User: The target is an Arthrobacter acetyltransferase (GNAT) domain-containing protein: MARWHWSCRSITTPEAWTLLLGIWYDGVIIGCQDIGAKDFSVLKTVSTGSWLKQSAQGLGLGKEMRAAVVSYAFDHLRADIAESEAAAWNEKSLGVSRALGYELNGTYRTNWGPKVEEVQRVRLTPETFKRPNWTLKVEGHEPWARFLGLD

The starting nanobody, numbered sequentially, is: QVQLVESGGGLVQAGGSLRLSCAASGRTFILIVMGWFRQAPGKEREFVAAIILDVDMEYYADSVKGRFTISRDNAKNTVYLQMNSLKPEDTAVYYCAAAPSLRGDYRYLRRSDYWGQGTQVTVSS

In silico complex, binder last:
Amino acid sequence: MARWHWSCRSITTPEAWTLLLGIWYDGVIIGCQDIGAKDFSVLKTVSTGSWLKQSAQGLGLGKEMRAAVVSYAFDHLRADIAESEAAAWNEKSLGVSRALGYELNGTYRTNWGPKVEEVQRVRLTPETFKRPNWTLKVEGHEPWARFLGLD
Amino acid sequence: QVQLVESGGGLVQAGGSLRLSCAASGRTFILIVMGWFRQAPGKEREFVAAIILDVDMEYYADSVKGRFTISRDNAKNTVYLQMNSLKPEDTAVYYCAAAPSLRGDYRYLRRSDYWGQGTQVTVSS
Repeated sequence: MARWHWSCRSITTPEAWTLLLGIWYDGVIIGCQDIGAKDFSVLKTVSTGSWLKQSAQGLGLGKEMRAAVVSYAFDHLRADIAESEAAAWNEKSLGVSRALGYELNGTYRTNWGPKVEEVQRVRLTPETFKRPNWTLKVEGHEPWARFLGLD
Repeated sequence: QVQLVESGGGLVQAGGSLRLSCAASGRTFILIVMGWFRQAPGKEREFVAAIILDVDMEYYADSVKGRFTISRDNAKNTVYLQMNSLKPEDTAVYYCAAAPSLRGDYRYLRRSDYWGQGTQVTVSS
């Protein structure tokens, strides 16, 4: 049985925080994710970003990584909403979002690097989340819950 | 706030090497990723390389793979771009950039991320 392991760092305050997670599969790092929130105790909303190692792309691992971090947010952090976004042309990222049950949540324009980009926002709730057939095992949650101001 | 200062630019012959440095100061503990972009005269700014500081995952544009290497110091306050086998096409102003999140794509950083003032690299034929 393969296990997913995360390593963590980076928090600013309970009112505005980002948690960085390294994603390890069988002892090899395959990607990195962040999960963050502002006013989480009230809004119960997190946002996530994910960067797969370039050699790990195209193997379905992006979906597994996102499913893991969203499962943690809903089941342990007790989030009501998980948000993400991608450039409107980024079919790989939007495909992962569709596969997990994210719904389109409007678009906006931004100056995202070399040119103006249209950004597609997506959102997910525990009710619409297409849960994986595996169970996430979490270790070390309690110290992080206390640091984030959660009981 | 975070400030980024590039150094190491200059004039070099084609086939030569140059090492750029980007020193971060201020609230550097909030940074998750740092990288390099470049802009040649009359062209759009383009992605060159990025590194996720905690795990040393590296990303490169296809045009520089195998020739450029991004790295960082142990304190994670400075990143380097080692540029080998330089070509006249590498002539550009090189900008250091940093972000406190992975939201978006490694090939782009949002305008609200941190940027340096740039350092000129000129590769003569």

Advisor: All structures and outcomes here come from computational predictions of the interface, not from measurements.

User: What is the expected binding outcome of I52V/S101R in the binder?

Advisor: Probably improved binding, so this candidate becomes the parent. S101 only grazes target D34, whereas R101 forms a salt bridge with it, packs against target T18 and hydrogen-bonds to target S47. V52 keeps target C32 and W51 and adds L20. Some neighboring hydrogen bonds disappear. The new charge pair plausibly outweighs them, though neither substitution is tested alone.

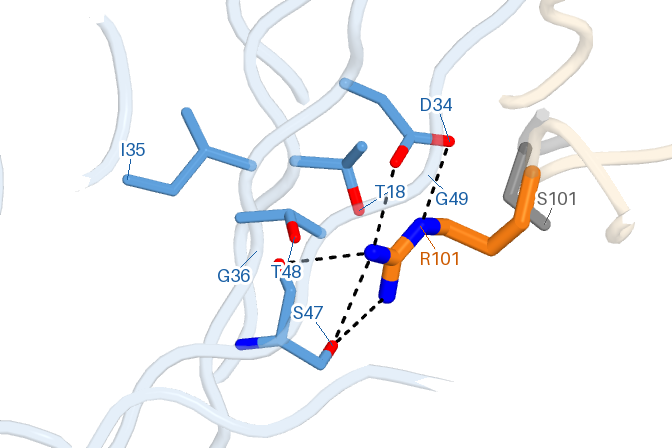
S101R is shown near target T18, D34 and S47, with the old side chain gray, the new one orange and target residues blue. Each close-up shows one of several predicted models, with close polar atoms joined by dashes; a bond that most other predictions lack is treated as absent in the text.

User: Is the interaction likely to be reinforced by R27A/I32L/L53M?

Advisor: No, likely badly undermined. In the parent, I32 rests against target T18 and L20, L53 skims L20, and R27 makes no lasting contact. The candidate cannot be placed reliably, so a poorer fit at binder position 32 is only a guess.

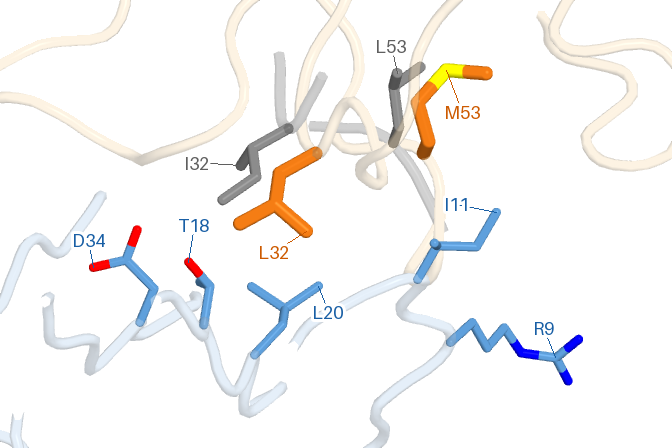
I32L and L53M are shown near target T18 and L20.

User: Up, down or flat: how does L31Q/Y59I/R101N affect binding?

Advisor: Sharply down, by prediction, with no dependable pose. Isoleucine lacks the hydroxyl through which binder Y59 bonds to the backbone of target W51 and L52, and neutral N101 cannot form a salt bridge with target D34. Either loss could matter, while binder L31 has no steady contact to lose.

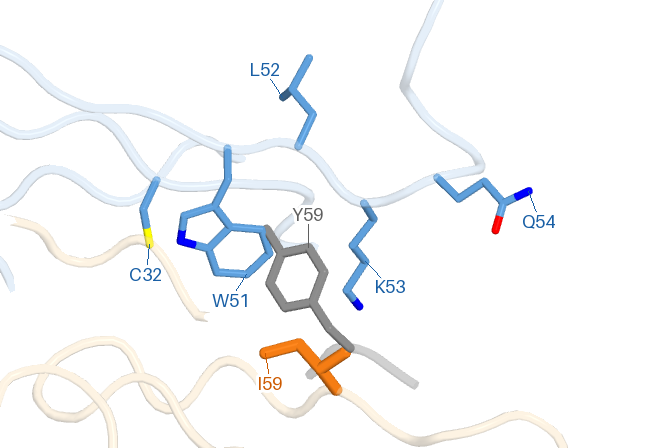
Y59I is shown beside target W51, L52 and Q54.

User: Does L102G/Y108T leave binding intact?

Advisor: No, it is predicted to impair binding severely, and no convincing complex emerges. Binder L102 nestles among target C32, Q33, D34, G49 and W51, while binder Y108 lies against target W89 and W112. Shrinking both side chains probably removes much of the packing made by CDR3, the third binding loop.

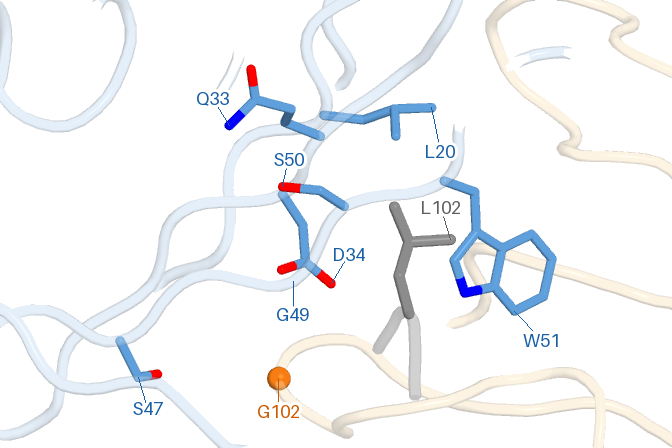
L102G is overlaid on the parent's pose near target Q33, D34 and W51.

User: Weaker or stronger: the binder with L31V/D54V/L109F?

Advisor: Neither, in the predictions, so the parent stays. Binder position 54 trades target R9 for C8, position 31 remains uninvolved, and position 109 still only brushes target W112. These peripheral sites seem able to accommodate the new hydrophobic side chains.

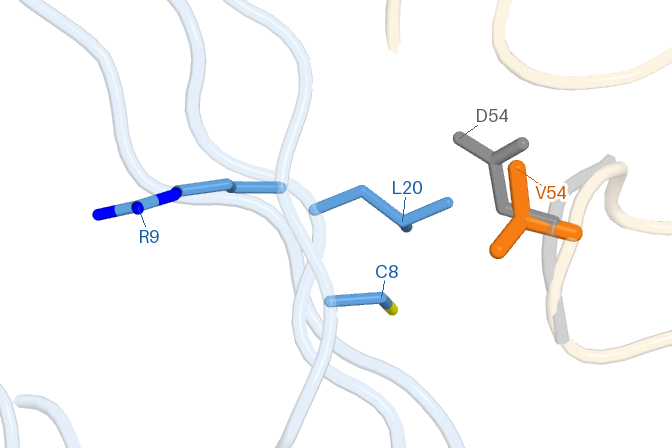
D54V is shown with target C8, R9 and L20.

User: What is the expected outcome of F29Y/L102H?

Advisor: Probably greatly diminished binding. The parent's F29 touches target T12, and its L102 fits against target C32 and W51. A polar histidine ring may suit that site poorly, but the candidate has no trustworthy pose, and F29Y could contribute.

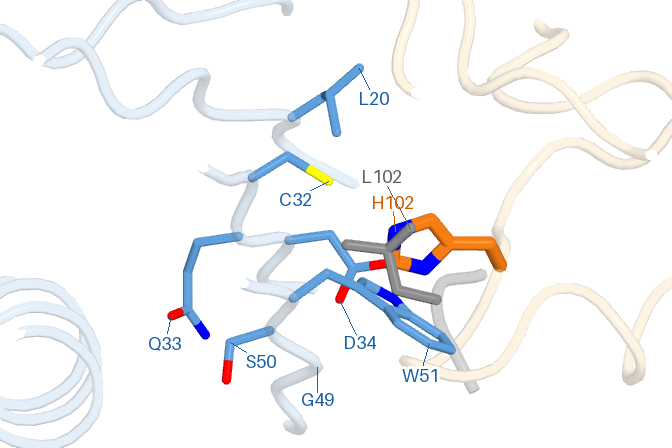
L102H is shown among target C32, D34 and W51.

User: Is M57L/Y59F/G104D likely to reinforce the interaction?

Advisor: Yes, likely reinforced, and this becomes the parent. Where G104 hardly meets the target, D104 packs against target A86 and hydrogen-bonds to target N90 and the A87 backbone. L57 preserves methionine's contacts. F59 gives up tyrosine's hydrogen bonds but stays against target W51 and L52, suggesting that the hydroxyl is dispensable. Aspartate's new bonds may explain the gain, though its effect is not isolated.

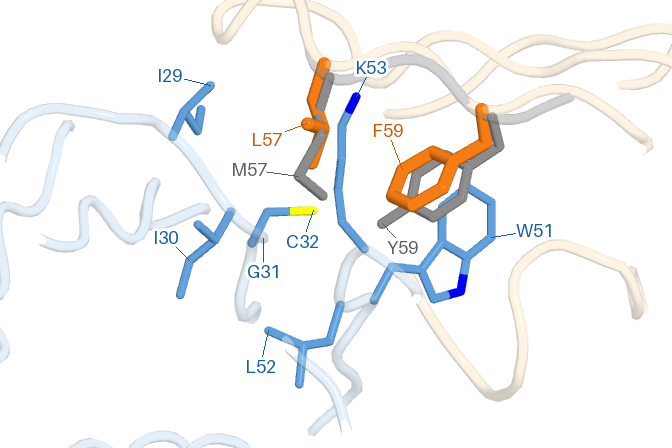
M57L and Y59F are shown along target I29, W51, L52 and K53.

User: Does binding go up, down or stay flat with L31W/L53G/D105R/L109F?

Advisor: Down, according to the prediction. R105 packs against target W89, which D105 only skims, while the other substituted residues make glancing contacts. Binder R110 gains target T110, and binder F29 loses target T12. These shifts do not clearly explain the decline.

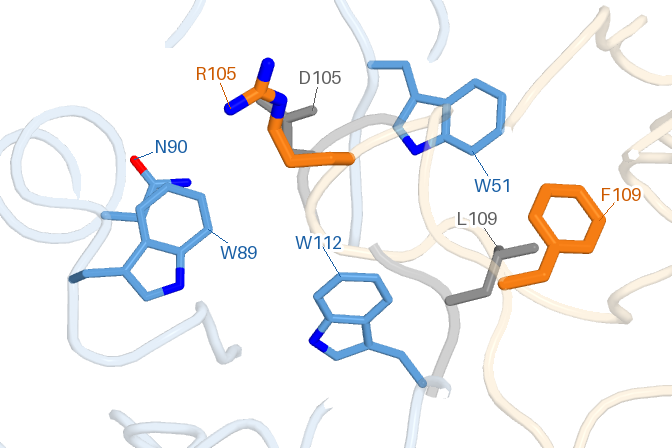
D105R and L109F are shown near target W51, W89 and W112.

User: Is binding left intact by D104G/D105G/R107Y?

Advisor: No, it is expected to suffer. G104 loses aspartate's contacts with target A86, A87 and N90, while binder positions 105 and 107 remain marginal. The missing hydrogen bonds are a plausible cause, and adjacent glycines may also loosen the loop.

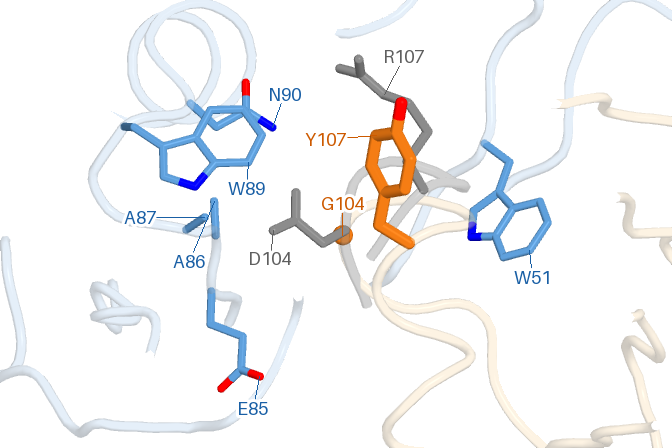
D104G and R107Y are shown near target A87, W89 and N90.

User: Weaker or stronger with V52Y/D104Y/Y106L/R111T?

Advisor: Much weaker, as modelled, with no reliable placement. Bulky tyrosines could crowd binder V52's site beside target L20, C32 and W51, and disrupt binder D104's hydrogen bonds. The parent's Y106 and R111 also touch target W51 and N111, respectively, so the cause cannot be narrowed down.

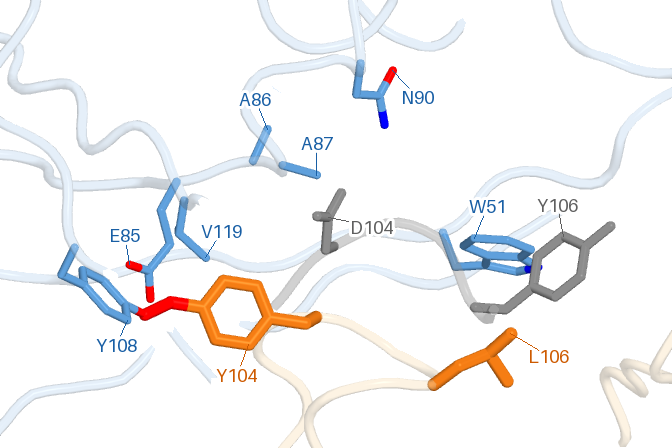
D104Y and Y106L are shown near target W51, A87 and N90.

User: What should be expected from I51S/D54S/R107E/Y108E?

Advisor: Probably improved binding, making this the parent. Binder Y108 only grazes target W112 by now, but E108 packs against target A86, A87 and W89 and hydrogen-bonds to N90 and the A87 backbone. Binder D104 now bonds to target S50 and forms a salt bridge with target R66. The acidic side chains thus appear to satisfy separate polar sites, perhaps outweighing binder D54's lost salt bridge to target R9. Binder S51 and E107 make little or no contact, though credit belongs to the whole set.

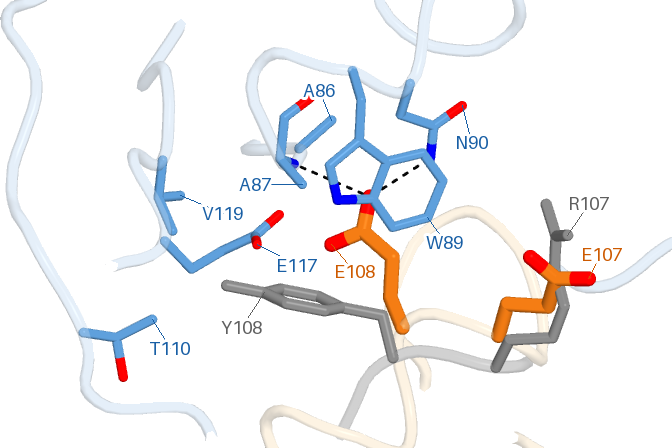
Y108E and R107E are shown near target A86, A87, W89 and N90.

User: Is the interaction likely to be reinforced by V52I/D105G?

Advisor: No, likely left as is, and the parent is kept. The larger I52 adds target C32 to its contact with W51. G105 retains a backbone hydrogen bond to target S50, which needs no side chain and may explain the tolerance.

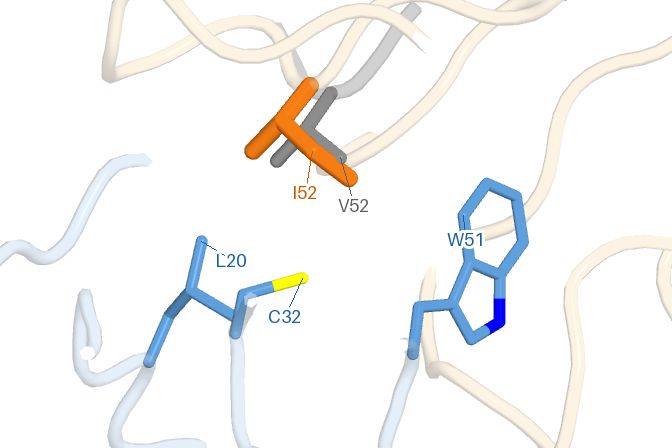
V52I is shown beside target L20, C32 and W51.

User: Up, down or flat for V52I/R103G/D105G?

Advisor: Flat, by prediction, so nothing carries forward. I52 again reaches target C32. Binder R103 and D105 engage the target's S50–W51 stretch through their backbones, and the glycines do likewise, suggesting that these side chains add little.

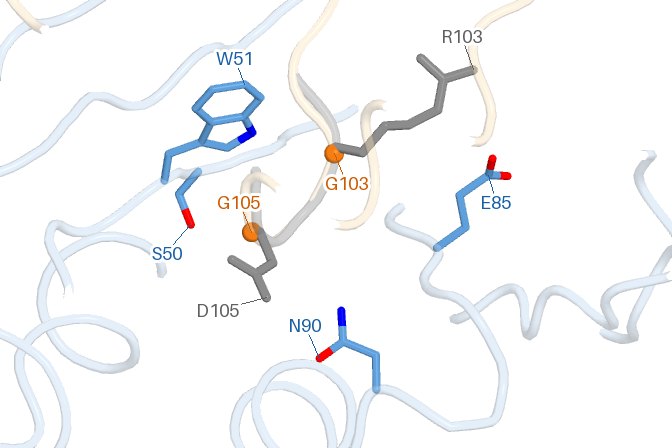
R103G and D105G are shown beside target S50 and W51.

User: Does L31E/R103G/L109G/R111K leave binding intact?

Advisor: No, predicted binding falls steeply, and the pose is unresolved. In the parent, L109 packs against target W51, while R111 forms a salt bridge with target E85 and a hydrogen bond with target Y108. Glycine removes that packing, and lysine keeps arginine's charge without its bonding geometry. These are likelier causes than the previously tolerated R103G, though L31E cannot be excluded.

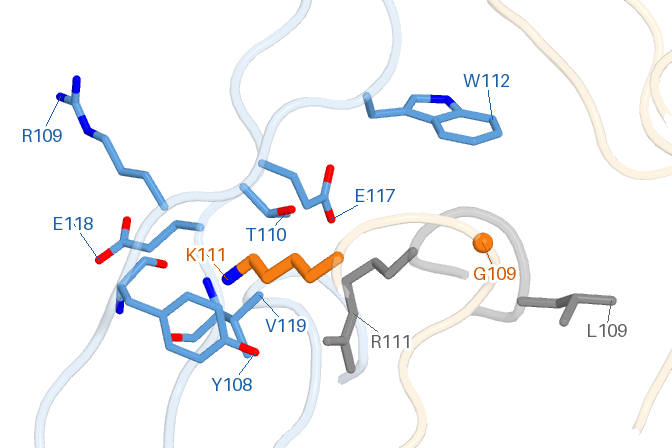
R111K and L109G are overlaid on the parent's pose near target Y108, T110, W112 and V119.

User: Weaker or stronger: the binder with V52I/E58T/Y106P?

Advisor: Probably neither, and the parent stands. I52 adds target C32, T58 skims target K53 as glutamate does, and P106 keeps tyrosine's contact with target W51. An aromatic ring seems unnecessary at binder position 106.

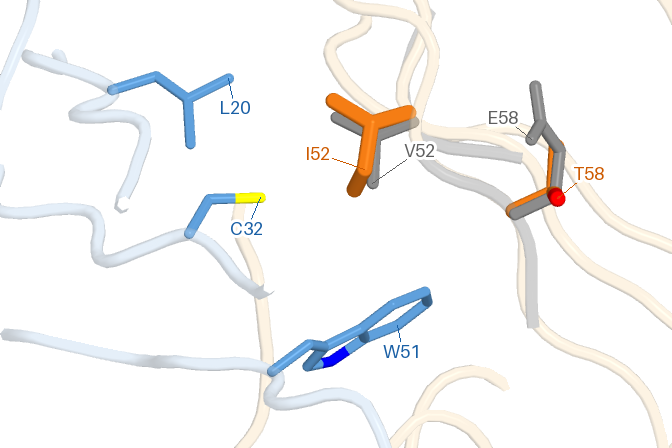
V52I and E58T are shown with target L20, C32 and W51.

User: What is the expected binding outcome of S54E/E108Y/R110A?

Advisor: Probably much diminished binding. Binder Y108 lies against target W89 and W112 but loses glutamate's hydrogen bonds to target A87 and N90. A110 scarcely reaches target W112, where arginine packs, and E54 stays peripheral. Aromatic contact apparently cannot make up for the combined losses.

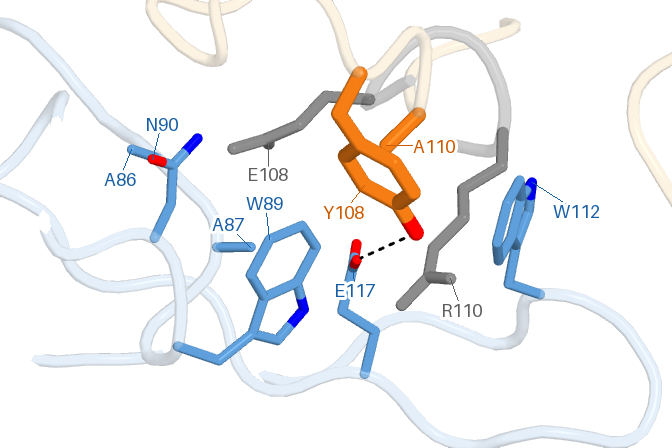
E108Y and R110A are shown near target A87, W89, N90 and W112.

User: Is D56E/R101L/L102K/Y106P likely to reinforce the interaction?

Advisor: No, likely undermined, so the parent stays. The neighbors roughly exchange roles: K102 takes over the salt bridge to target D34, and L101 packs against target G49 and W51. Neither recovers L102's contacts with target L20, C32 and Q33, which may explain the decline. Binder positions 56 and 106 keep their contacts.

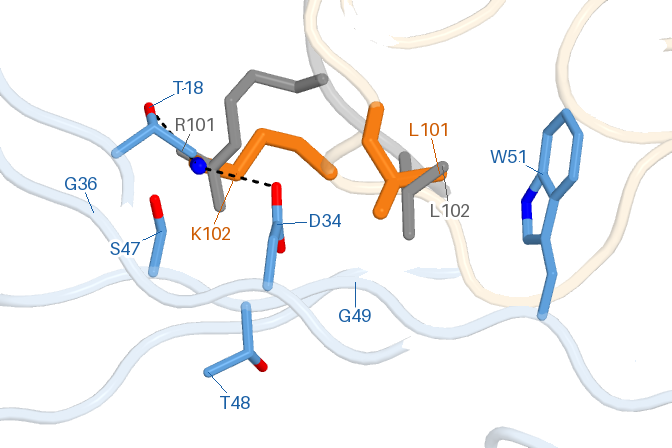
L102K and R101L are shown near target T18, D34, S47 and W51.

User: Which design comes out best, and what does this target want from a binder?

Advisor: The best carries I51S/I52V/D54S/M57L/Y59F/S101R/G104D/R107E/Y108E. It is predicted to bind far better than the start, with moderate confidence in its interface.

Its sequence is: QVQLVESGGGLVQAGGSLRLSCAASGRTFILIVMGWFRQAPGKEREFVAASVLSVDLEFYADSVKGRFTISRDNAKNTVYLQMNSLKPEDTAVYYCAAAPRLRDDYEELRRSDYWGQGTQVTVSS

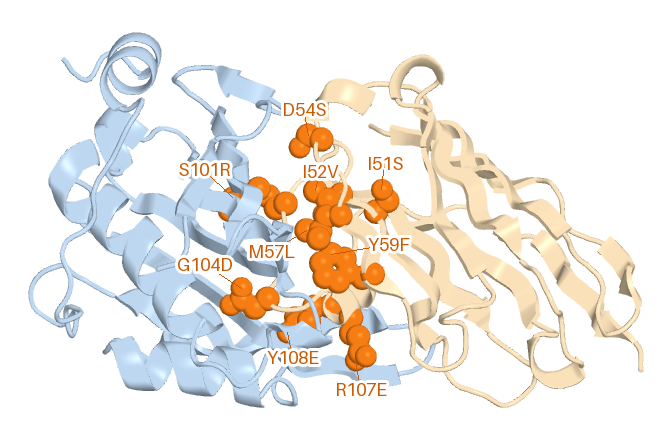
The final complex is shown with the target pale blue, the binder pale orange and side chains that differ from the start as orange spheres.

The predictions favor hydrophobic packing around target W51 and C32: valine or isoleucine at binder position 52, leucine or methionine at 57, an aromatic ring at 59, and leucine at 102 and 109. Around that patch they favor matched polar partners, with binder R101 at target D34, binder D104 at target R66, binder E108 at target A87 and N90, and binder R111 at target E85.

Binder positions 103 and 105 tolerate glycine, and 106 tolerates proline. The predictions argue against making 102 tiny or polar, removing the charge at 101, 104 or 108, or trimming 109 or 110. Because the substitutions come in groups, each of these preferences remains an inference.